An antibody Fv against the ATP synthase epsilon chain

The starting design was an antibody Fv that sat across the β-strands of the ATP synthase epsilon chain from Mycobacterium tuberculosis, mainly through its heavy-chain loops. Binding was never measured, and every structure and outcome here is a computed prediction.

Target: AELNVEIVAVDRNIWSGTAKFLFTRTTVGEIGILPRHIPLVAQLVDDAMVRVEREGEKDLRIAVDGGFLSVTEEGVSILAESAEFESEIDEAAAKQDSESDDPRIAARGRARLRAVGAID

Starting design: VH: EVQLVQSGAEVKKPGSSVKVSCKASGGIFIFDIFSWVRQAPGQGLEWMGGILPVFGKLNYAQKFQGRVTITADESTSTAYMELSSLRSEDTAVYYCARENVFGNHSGRGMRSWGQGTLVTVSS VL: NFMLTQPHSVSESPGKTVTISCTRSSGSSGPLTVYWYQQRPGSAPTTVIYRNDKRPSGVPDRFSGSIDSSSNSASLTISGLKTEDEADYYCQSDGSSLIDIVFGGGTKLTVL

Modelled complex:
């Protein structure tokens, strides 16, 4: 079985495709979505990373700012204010951001650090 | 089912403002994009702007920038459009429409339309 | 942003098939996603096609939509035309963000 995945940011399309599994952190805990998961809507933490595991391919790791998760019988969707792939992230810049006095910039920095594997 | 009900027709003098309401039922209000589209007599559809309430994100068409204000009130599930400095050329039917933001990557979901609000601007 | 171009008018006889085109201006990039609206005189628009080729519940299957990526265009096809299909038809696509909308100029369909 496969999971339809759509990840959309307000200002750009991020990714759409099929996957075996999607993992992220919501405000009420970590969650993993497999095919045919029951319907739900959840808010992601401010500094969330989304991991998409695909058959025979490297995992996608995506930093998400201001995100929501929606699961339906058709698949799973992520809506975010902004999002970045691991490959787009400058780790040094993310570390600098994570130390910002602005809580939004700091959270985005932490999400980016999680996406590149620098923090948990 | 998703429904949109707009406020009633208005007659306005040049230079005044009008505020049109759009009450939504069904669905989850904050995850819908609310769009305002007008249609002058005998003319096509003209996008004025829209709002995505969950993020408070607003965009206005350049033609209306500075004259239009779009807001949303989650507690009443109502979107608003206010157009100021009215001119006779603003006489039109004003529509609200909604579209759920969740969908596949090639597009957004289906759009539902309100019944329209006629605004007549005359001296 | 870009423009969407539609023919000003089309006409065809009852029982026949008509196709209305919607072409995105050159220089635009990214996938083309198109919605089609029907508007009868005095009425609000209603969706007849969304996300290129999907029909809302209640829209007859004689309405179909398609995309031609190579020509940067979409088409609305109405087969088995009925006099009740006489209306204005608008295509719509997304602008640069989820919120932005671009409409075509509209096409008046006359069923003779």
């Amino acid at each position: 079985a496969e999971l339809n995945v759509e990840i959309v940011a307000v200002d750009r399309n991020i990714w759409s495709g099929t996957a075996k599994f999607l993992f992220t952190r919501t405000t009420v805990g970590e969650i993993g979505i497999l095919p045919r998961h029951i319907p739900l809507v959840a808010q992601l933490v401010d500094d969330a990373m989304v991991r998409v595991e695909r058959e025979g391919e490297k995992d996608l790791r995506i930093a998400v700012d201001g995100g929501f998760l929606s699961v339906t019988e058709e698949g799973v969707s992520i809506l975010a204010e902004s999002a970045e792939f691991e490959s787009e992230i400058d780790e040094a810049a993310a570390k600098q951001d994570s130390e910002s006095d602005d809580p939004r910039i700091a959270a985005r920095g932490r999400a980016r650090l999680r996406a590149v594997g620098a923090i948990d | 089912e998703v429904q949109l009900v707009q406020s009633g027709a208005e007659v306005k003098k040049p230079g005044s403002s009008v505020k049109v309401s759009c009450k939504a039922s069904g669905g989850i209000f904050i995850f819908d994009i609310f769009s305002w589209v007008r249609q002058a007599p005998g003319q096509g559809l003209e996008w004025m702007g829209g709002i995505l309430p969950v993020f408070g994100k607003l965009n206005y068409a350049q033609k209306f920038q500075g004259r239009v204000t779009i807001t949303a009130d989650e507690s009443t599930s109502t979107a608003y459009m206010e157009l100021s400095s009215l001119r006779s050329e603003d006489t039109a039917v004003y529509y609200c429409a909604r579209e759920n933001v969740f969908g596949n990557h090639s597009g957004r979901g289906m759009r539902s339309w309100g019944q329209g609000t006629l605004v007549t601007v005359s001296s | 942003n870009f423009m969407l171009t539609q023919p000003h008018s089309v006409s065809e006889s009852p029982g026949k098939t008509v196709t209305i085109s919607c072409t995105r201006s050159s220089g635009s990039s990214g996938p083309l996603t198109v919605y089609w609206y029907q508007q009868r005189p005095g009425s609000a628009p209603t969706t007849v096609i969304y996300r290129n080729d999907k029909r809302p519940s209640g829209v007859p299957d004689r309405f179909s939509g398609s995309i031609d990526s190579s020509s940067n265009s979409a088409s609305l096809t109405i087969s088995g035309l009925k006099t009740e299909d006489e209306a204005d038809y608008y295509c719509q696509s997304d602008g640069s963000s989820l919120i932005d909308i671009v409409f075509g100029g509209g096409t008046k369909l006359t069923v003779l």

Numbering is sequential along each chain. Antibody residues are marked heavy or light, and all others belong to the target.

The heavy chain covered a hydrophobic patch around target F68 and L79. Heavy F31 in CDR-H1 met both, along with V41. In CDR-H2, heavy V54 touched F68, heavy K57 touched V10, and heavy F55 lay among V10, G66, F68, L79, A80 and E81. From CDR-H3, heavy V101 and F102 converged on L79, while heavy H105 reached E6 and S16. Light L98 in CDR-L3 rested against V8 and V10 and hydrogen-bonded to V10, backbone to backbone.

The first variant, heavy H105P with light S97K, ranked about level with the start. Proline stayed against target E6 but lost the histidine's backbone hydrogen bond to it and the contact with S16. The lysine only grazed V10. The start remained the incumbent, the design on which further mutations were made.

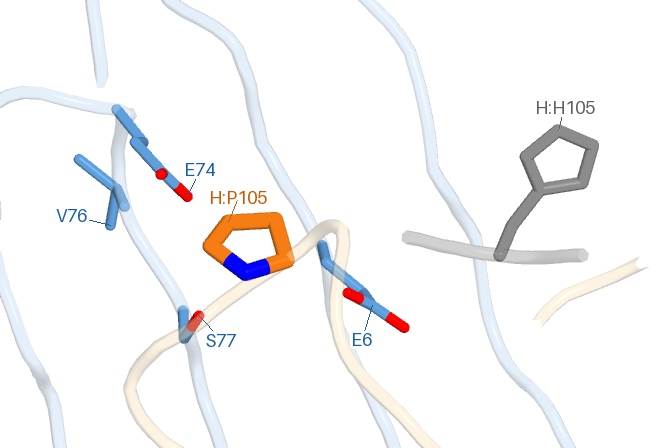
Heavy H105P near target E6, E74, V76 and S77, with the old binder laid onto the new pose, the old side chain gray, the new one orange and target residues blue. Here and below, any dashes link polar atoms that lie close in one sampled model; some don't hold up in repeat predictions, and the text doesn't count them.

Heavy F55S, G103K and N104A together also left the score about unchanged. Serine gave up all the phenylalanine's contacts, the pose shifted, and light L98 lost its backbone bond to V10. A new salt bridge from heavy K103 to E6 may have helped compensate. None of these mutations was kept.

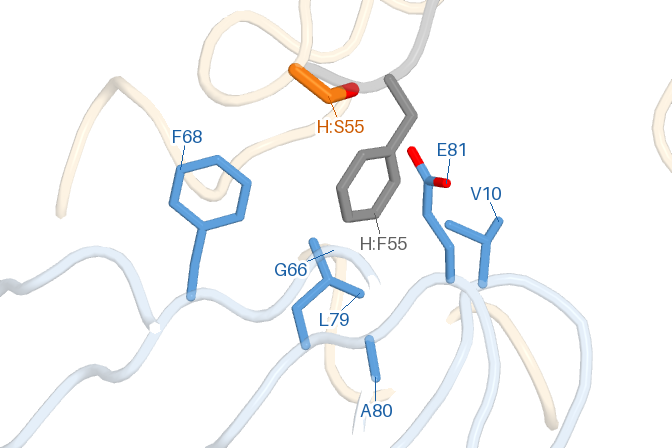
Heavy F55S with target V10, G66, F68, L79, A80 and E81.

With heavy F31L and K57Y, the modelled interaction was much as before, and the incumbent stayed. The smaller leucine held F68 but no longer reached V41 or L79, although heavy I28 picked up V41. Tyrosine leaned on V10 as the lysine had.

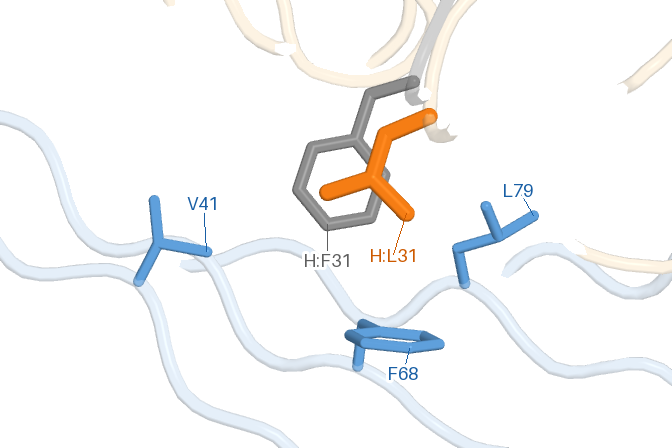
Heavy F31L with target V41, F68 and L79.

Heavy F102L with N104P scored above the start and became the incumbent. Leucine retained S70, S77 and L79 and added F68 and I78. Proline settled against E74, whereas the asparagine had only brushed E6. Between them, the backbone of heavy G103 gained a hydrogen bond to S77, and elsewhere light R51 formed a salt bridge with E6. Proline restricts the backbone and may have helped seat the loop, but the two mutations cannot be credited separately.

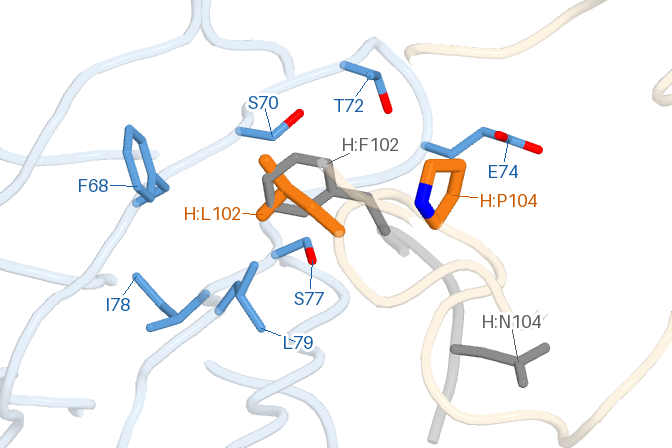
Heavy F102L and N104P with target F68, S70, T72, E74, S77, I78 and L79.

A variant carrying heavy V101L, L102F and S106R ranked alongside this new incumbent and was not adopted. Heavy L101 kept L79 but lost V8, the restored phenylalanine added L69 to the existing contacts, and the arginine found no steady partner. Light R51 lost its salt bridge to E6 while heavy H105 gained a hydrogen bond there, perhaps an even trade.

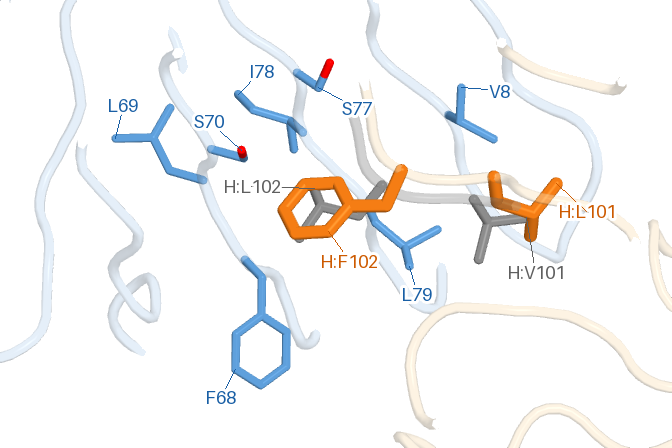
Heavy L102F and V101L with target V8, F68, L69, S70, S77, I78 and L79.

Heavy F55R with light G95W was far inferior by the score. In the incumbent, the phenylalanine filled the site between V10, F68 and L79, and the glycine backbone hydrogen-bonded to R12. A charge in that largely nonpolar site, or a bulky ring in place of glycine, could each be disruptive. The variant could not be placed reliably on the target, however, so there were no new contacts to interpret.

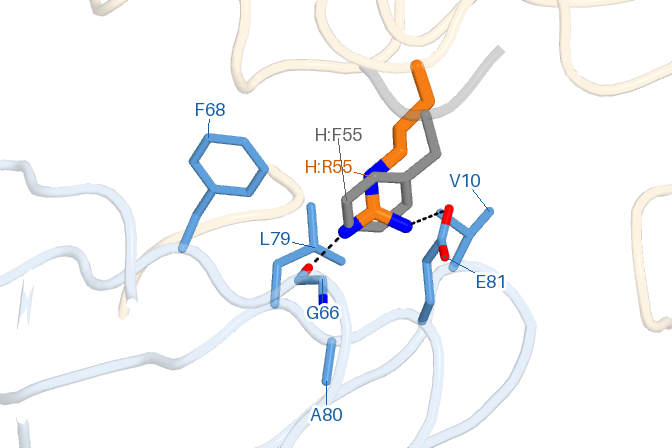
Heavy F55R with target V10, G66, F68, L79, A80 and E81.

Heavy F55N with K57H likewise ranked far worse, and its position on the target was uncertain. The mutations replaced both the aromatic ring and a lysine that, in the incumbent, formed a salt bridge with E81. Losing hydrophobic burial and a neighbouring charge pair together was plausibly more than CDR-H2 could absorb.

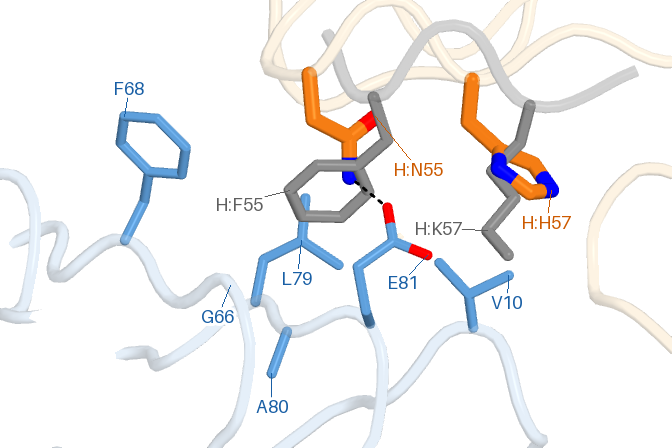
Heavy F55N and K57H with target V10, G66, F68, L79, A80 and E81.

Combining heavy H105P with light L98K made the modelled interaction weaker. Proline spread over N4, E6, E74 and G75, where histidine had scarcely reached E74, and the lysine preserved the backbone bond to V10. Elsewhere, heavy L102 lost F68, light R51 lost its hydrogen bond to S16, and light D94 left R12. Those losses may have mattered, since the contacts at the mutated positions do not explain the decline.

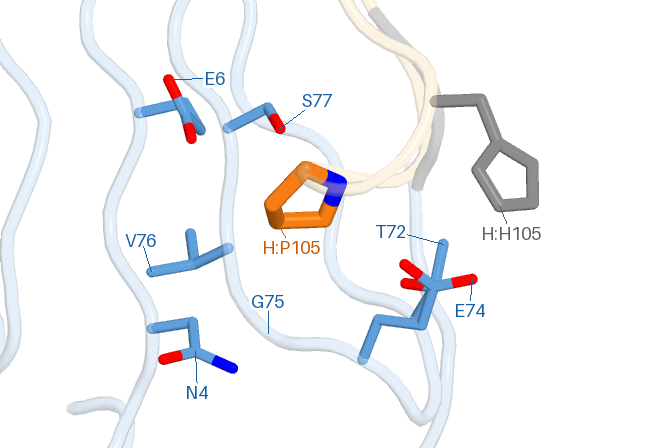
Heavy H105P near target N4, E6, T72, E74, G75, V76 and S77, with the old binder laid onto the new pose.

Heavy F55L with light P31Y scored slightly below the incumbent. Of the phenylalanine's partners, leucine retained only E81, and the tyrosine lost the proline's marginal contact with R12. Leucine preserves nonpolar character, which may be why the cost was small, but it covered much less of the site.

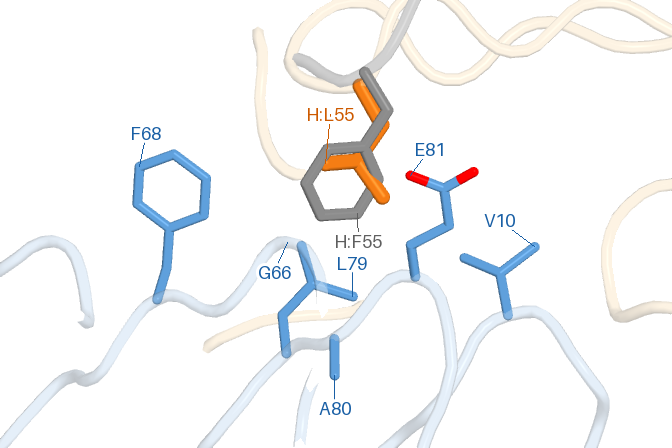
Heavy F55L with target V10, G66, F68, L79, A80 and E81.

The variant with heavy L102Y, light P31Y and light Y35Q was expected to be a much weaker binder. Heavy Y102 hydrogen-bonded to the backbone of L69 and S70 but gave up S77 and I78, and the salt bridge from heavy K57 to E81 disappeared. Both light positions went from marginal contact to no steady contact. Accommodating the hydroxyl may have displaced CDR-H3, though the light mutations could also have disturbed the Fv itself.

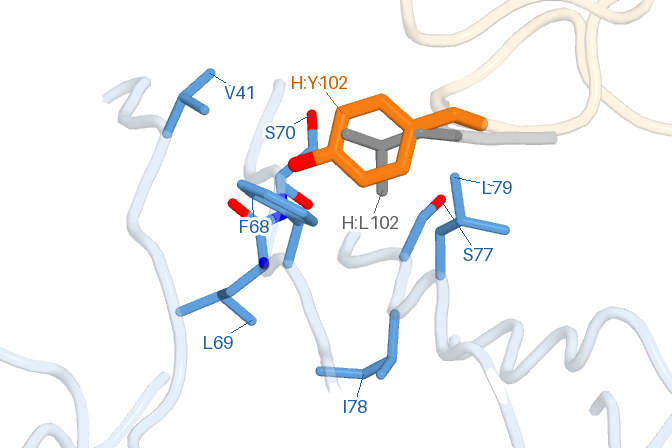
Heavy L102Y with target V41, F68, L69, S70, S77, I78 and L79.

Heavy G103N with S106V ranked worse than the incumbent. The glycine's backbone hydrogen bond to S77 was lost, and asparagine only skimmed S70 and T72. Valine made no steady contact where serine had lightly touched E6, V8 and S77. The pose shifted and heavy L102 also left S77, suggesting that this loop arrangement had little room for larger side chains.

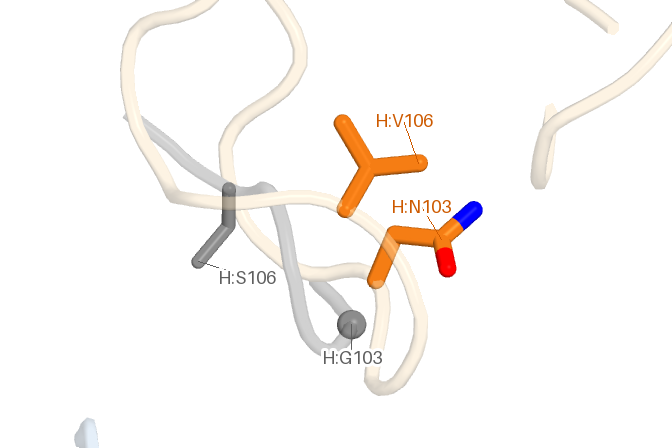
Heavy G103N and S106V, with the old binder laid onto the new pose and no target residue close enough to be drawn.

Light D94I, S97G and L98E together scored far below the incumbent. Isoleucine lost the aspartate's contact with R12, and glycine lost the serine's contact with V10. Glutamate still touched V10, but without the backbone hydrogen bond, and it lay against the like-charged D11. Both the lost bond and charge repulsion may have loosened CDR-L3.

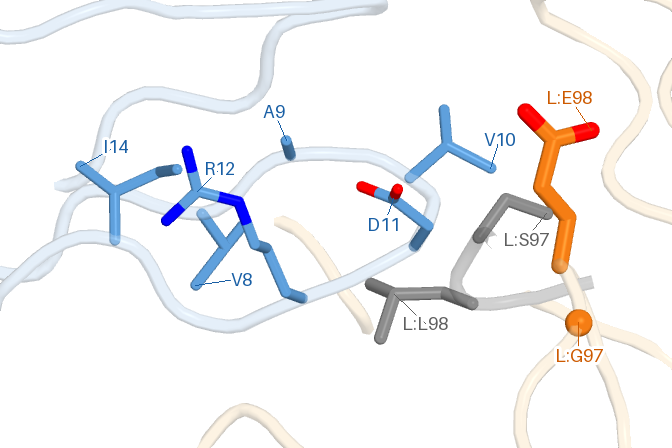
Light L98E and S97G with target V8, A9, V10, D11, R12 and I14.

Heavy V101L with H105P was superior by the score and became the incumbent. Leucine held L79 while releasing V8. Proline replaced the histidine's faint touch on E74 with contacts to N4, E6, E74 and G75, and neighbouring heavy S106 hydrogen-bonded to E74 through both backbone and side chain. The same contacts around the proline had appeared alongside light L98K, but this time heavy L102 kept F68 and light R51 kept S16. Each mutation had been tried before without a gain, so the benefit seemed to depend on context.

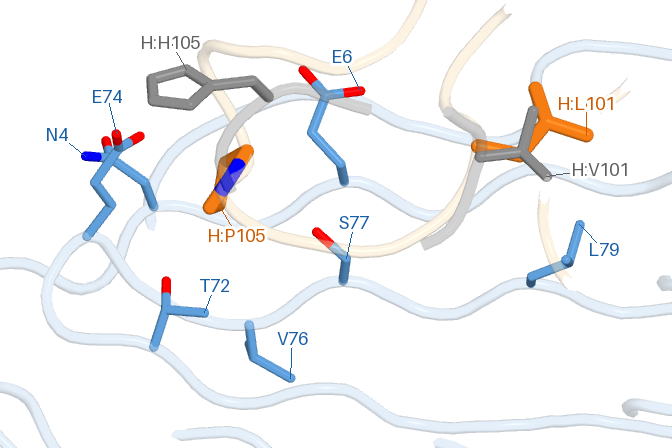
Heavy H105P and V101L near target N4, E6, T72, E74, V76, S77 and L79, with the old binder laid onto the new pose.

On that background, heavy G103N with P104Y weakened the modelled interaction. Asparagine exchanged the glycine's backbone bond to S77 for a hydrogen bond to E6, while tyrosine kept the proline's E74 contact and traded T72 for N4. Heavy K57 lost its salt bridge and heavy L102 lost F68. Replacing a glycine-proline pair probably changed the loop's preferred shape.

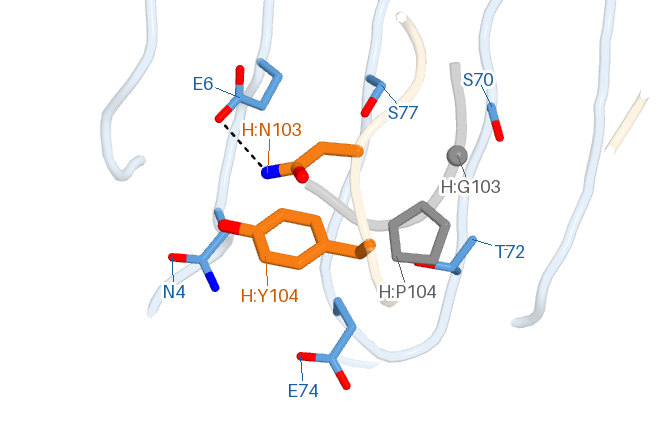
Heavy P104Y and G103N with target N4, E6, S70, T72, E74 and S77.

Heavy R108I, light S29T and light L98H ranked slightly better, and all were carried forward. Histidine kept the backbone bond to V10, lay against V10 and R12, and added hydrogen bonds to N13 and the A9 backbone. Isoleucine touched E6 and S77 but gave up the arginine's salt bridge to E6, hydrogen bond to N13 and contact with V8. Light position 29 had no steady contact either way. The histidine's gains may have narrowly outweighed those losses, although no variant isolated it.

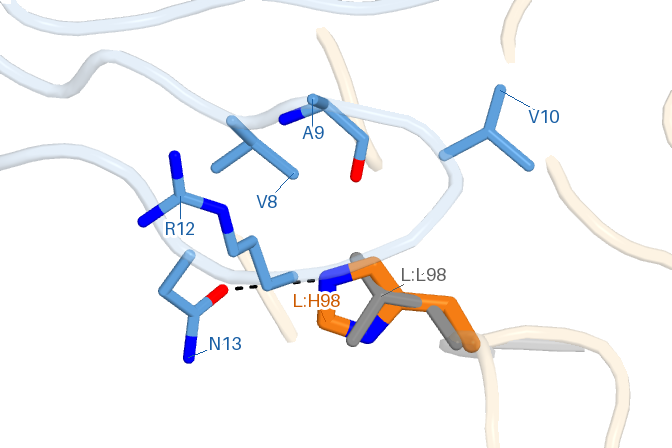
Light L98H with target V8, A9, V10, R12 and N13.

Heavy L102F and P104L with light T29S scored about the same as the incumbent, which stayed. Phenylalanine traded S77 and I78 for V41 and L69, leucine met T72 and E74 as proline had, and the light serine made no steady contact. Both heavy positions apparently tolerated another nonpolar side chain.

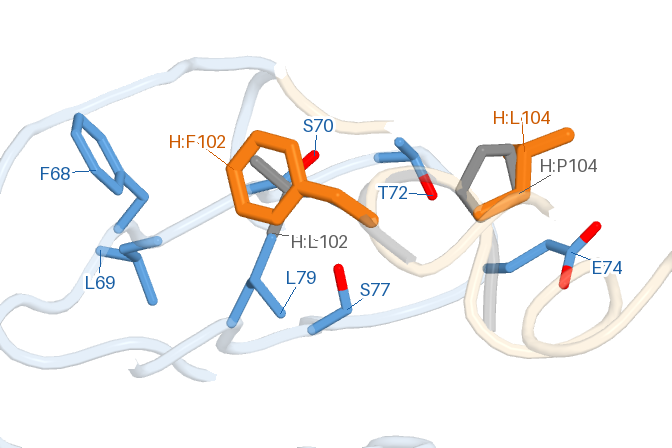
Heavy L102F and P104L with target F68, L69, S70, T72, E74, S77 and L79.

The best design overall therefore carried heavy V101L, F102L, N104P, H105P and R108I, with light S29T and L98H. It ranked far better than the start, and its interface was predicted with confidence.

Final design: VH: EVQLVQSGAEVKKPGSSVKVSCKASGGIFIFDIFSWVRQAPGQGLEWMGGILPVFGKLNYAQKFQGRVTITADESTSTAYMELSSLRSEDTAVYYCARENLLGPPSGIGMRSWGQGTLVTVSS VL: NFMLTQPHSVSESPGKTVTISCTRSSGSTGPLTVYWYQQRPGSAPTTVIYRNDKRPSGVPDRFSGSIDSSSNSASLTISGLKTEDEADYYCQSDGSSHIDIVFGGGTKLTVL

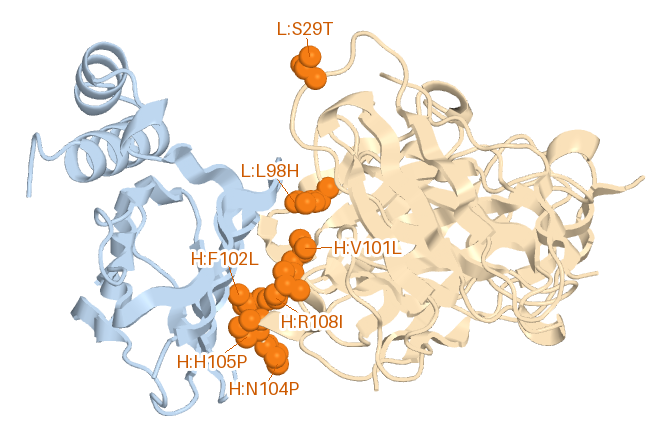
The whole final complex, with the target pale blue, the binder pale orange and side chains that differ from the start as orange spheres.

For this target, the predictions favor nonpolar cover over F68 and L79, supplied by heavy F31, V54, F55, L101 and L102. Phenylalanine covered its site best at heavy 55, and either leucine or phenylalanine suited heavy 102. Beside that patch, they favor glycine at heavy 103 for its backbone bond to S77, proline or leucine at heavy 104, and heavy P105 and S106 against E74. At the edges, they favor positive heavy K57 and light R51 opposite E81 and E6, and a residue at light 98 that keeps the backbone bond to V10, with histidine offering further hydrogen bonds.

The changes to avoid, judged only in combination, are asparagine at heavy 103, tyrosine at heavy 102, a charged side chain at light 98, and arginine or asparagine at heavy 55, where serine was tolerated in a shifted pose. New hydrogen bonds alone did not ensure a stronger predicted interaction, and several variants gained them while losing contacts on the hydrophobic patch and ranking worse.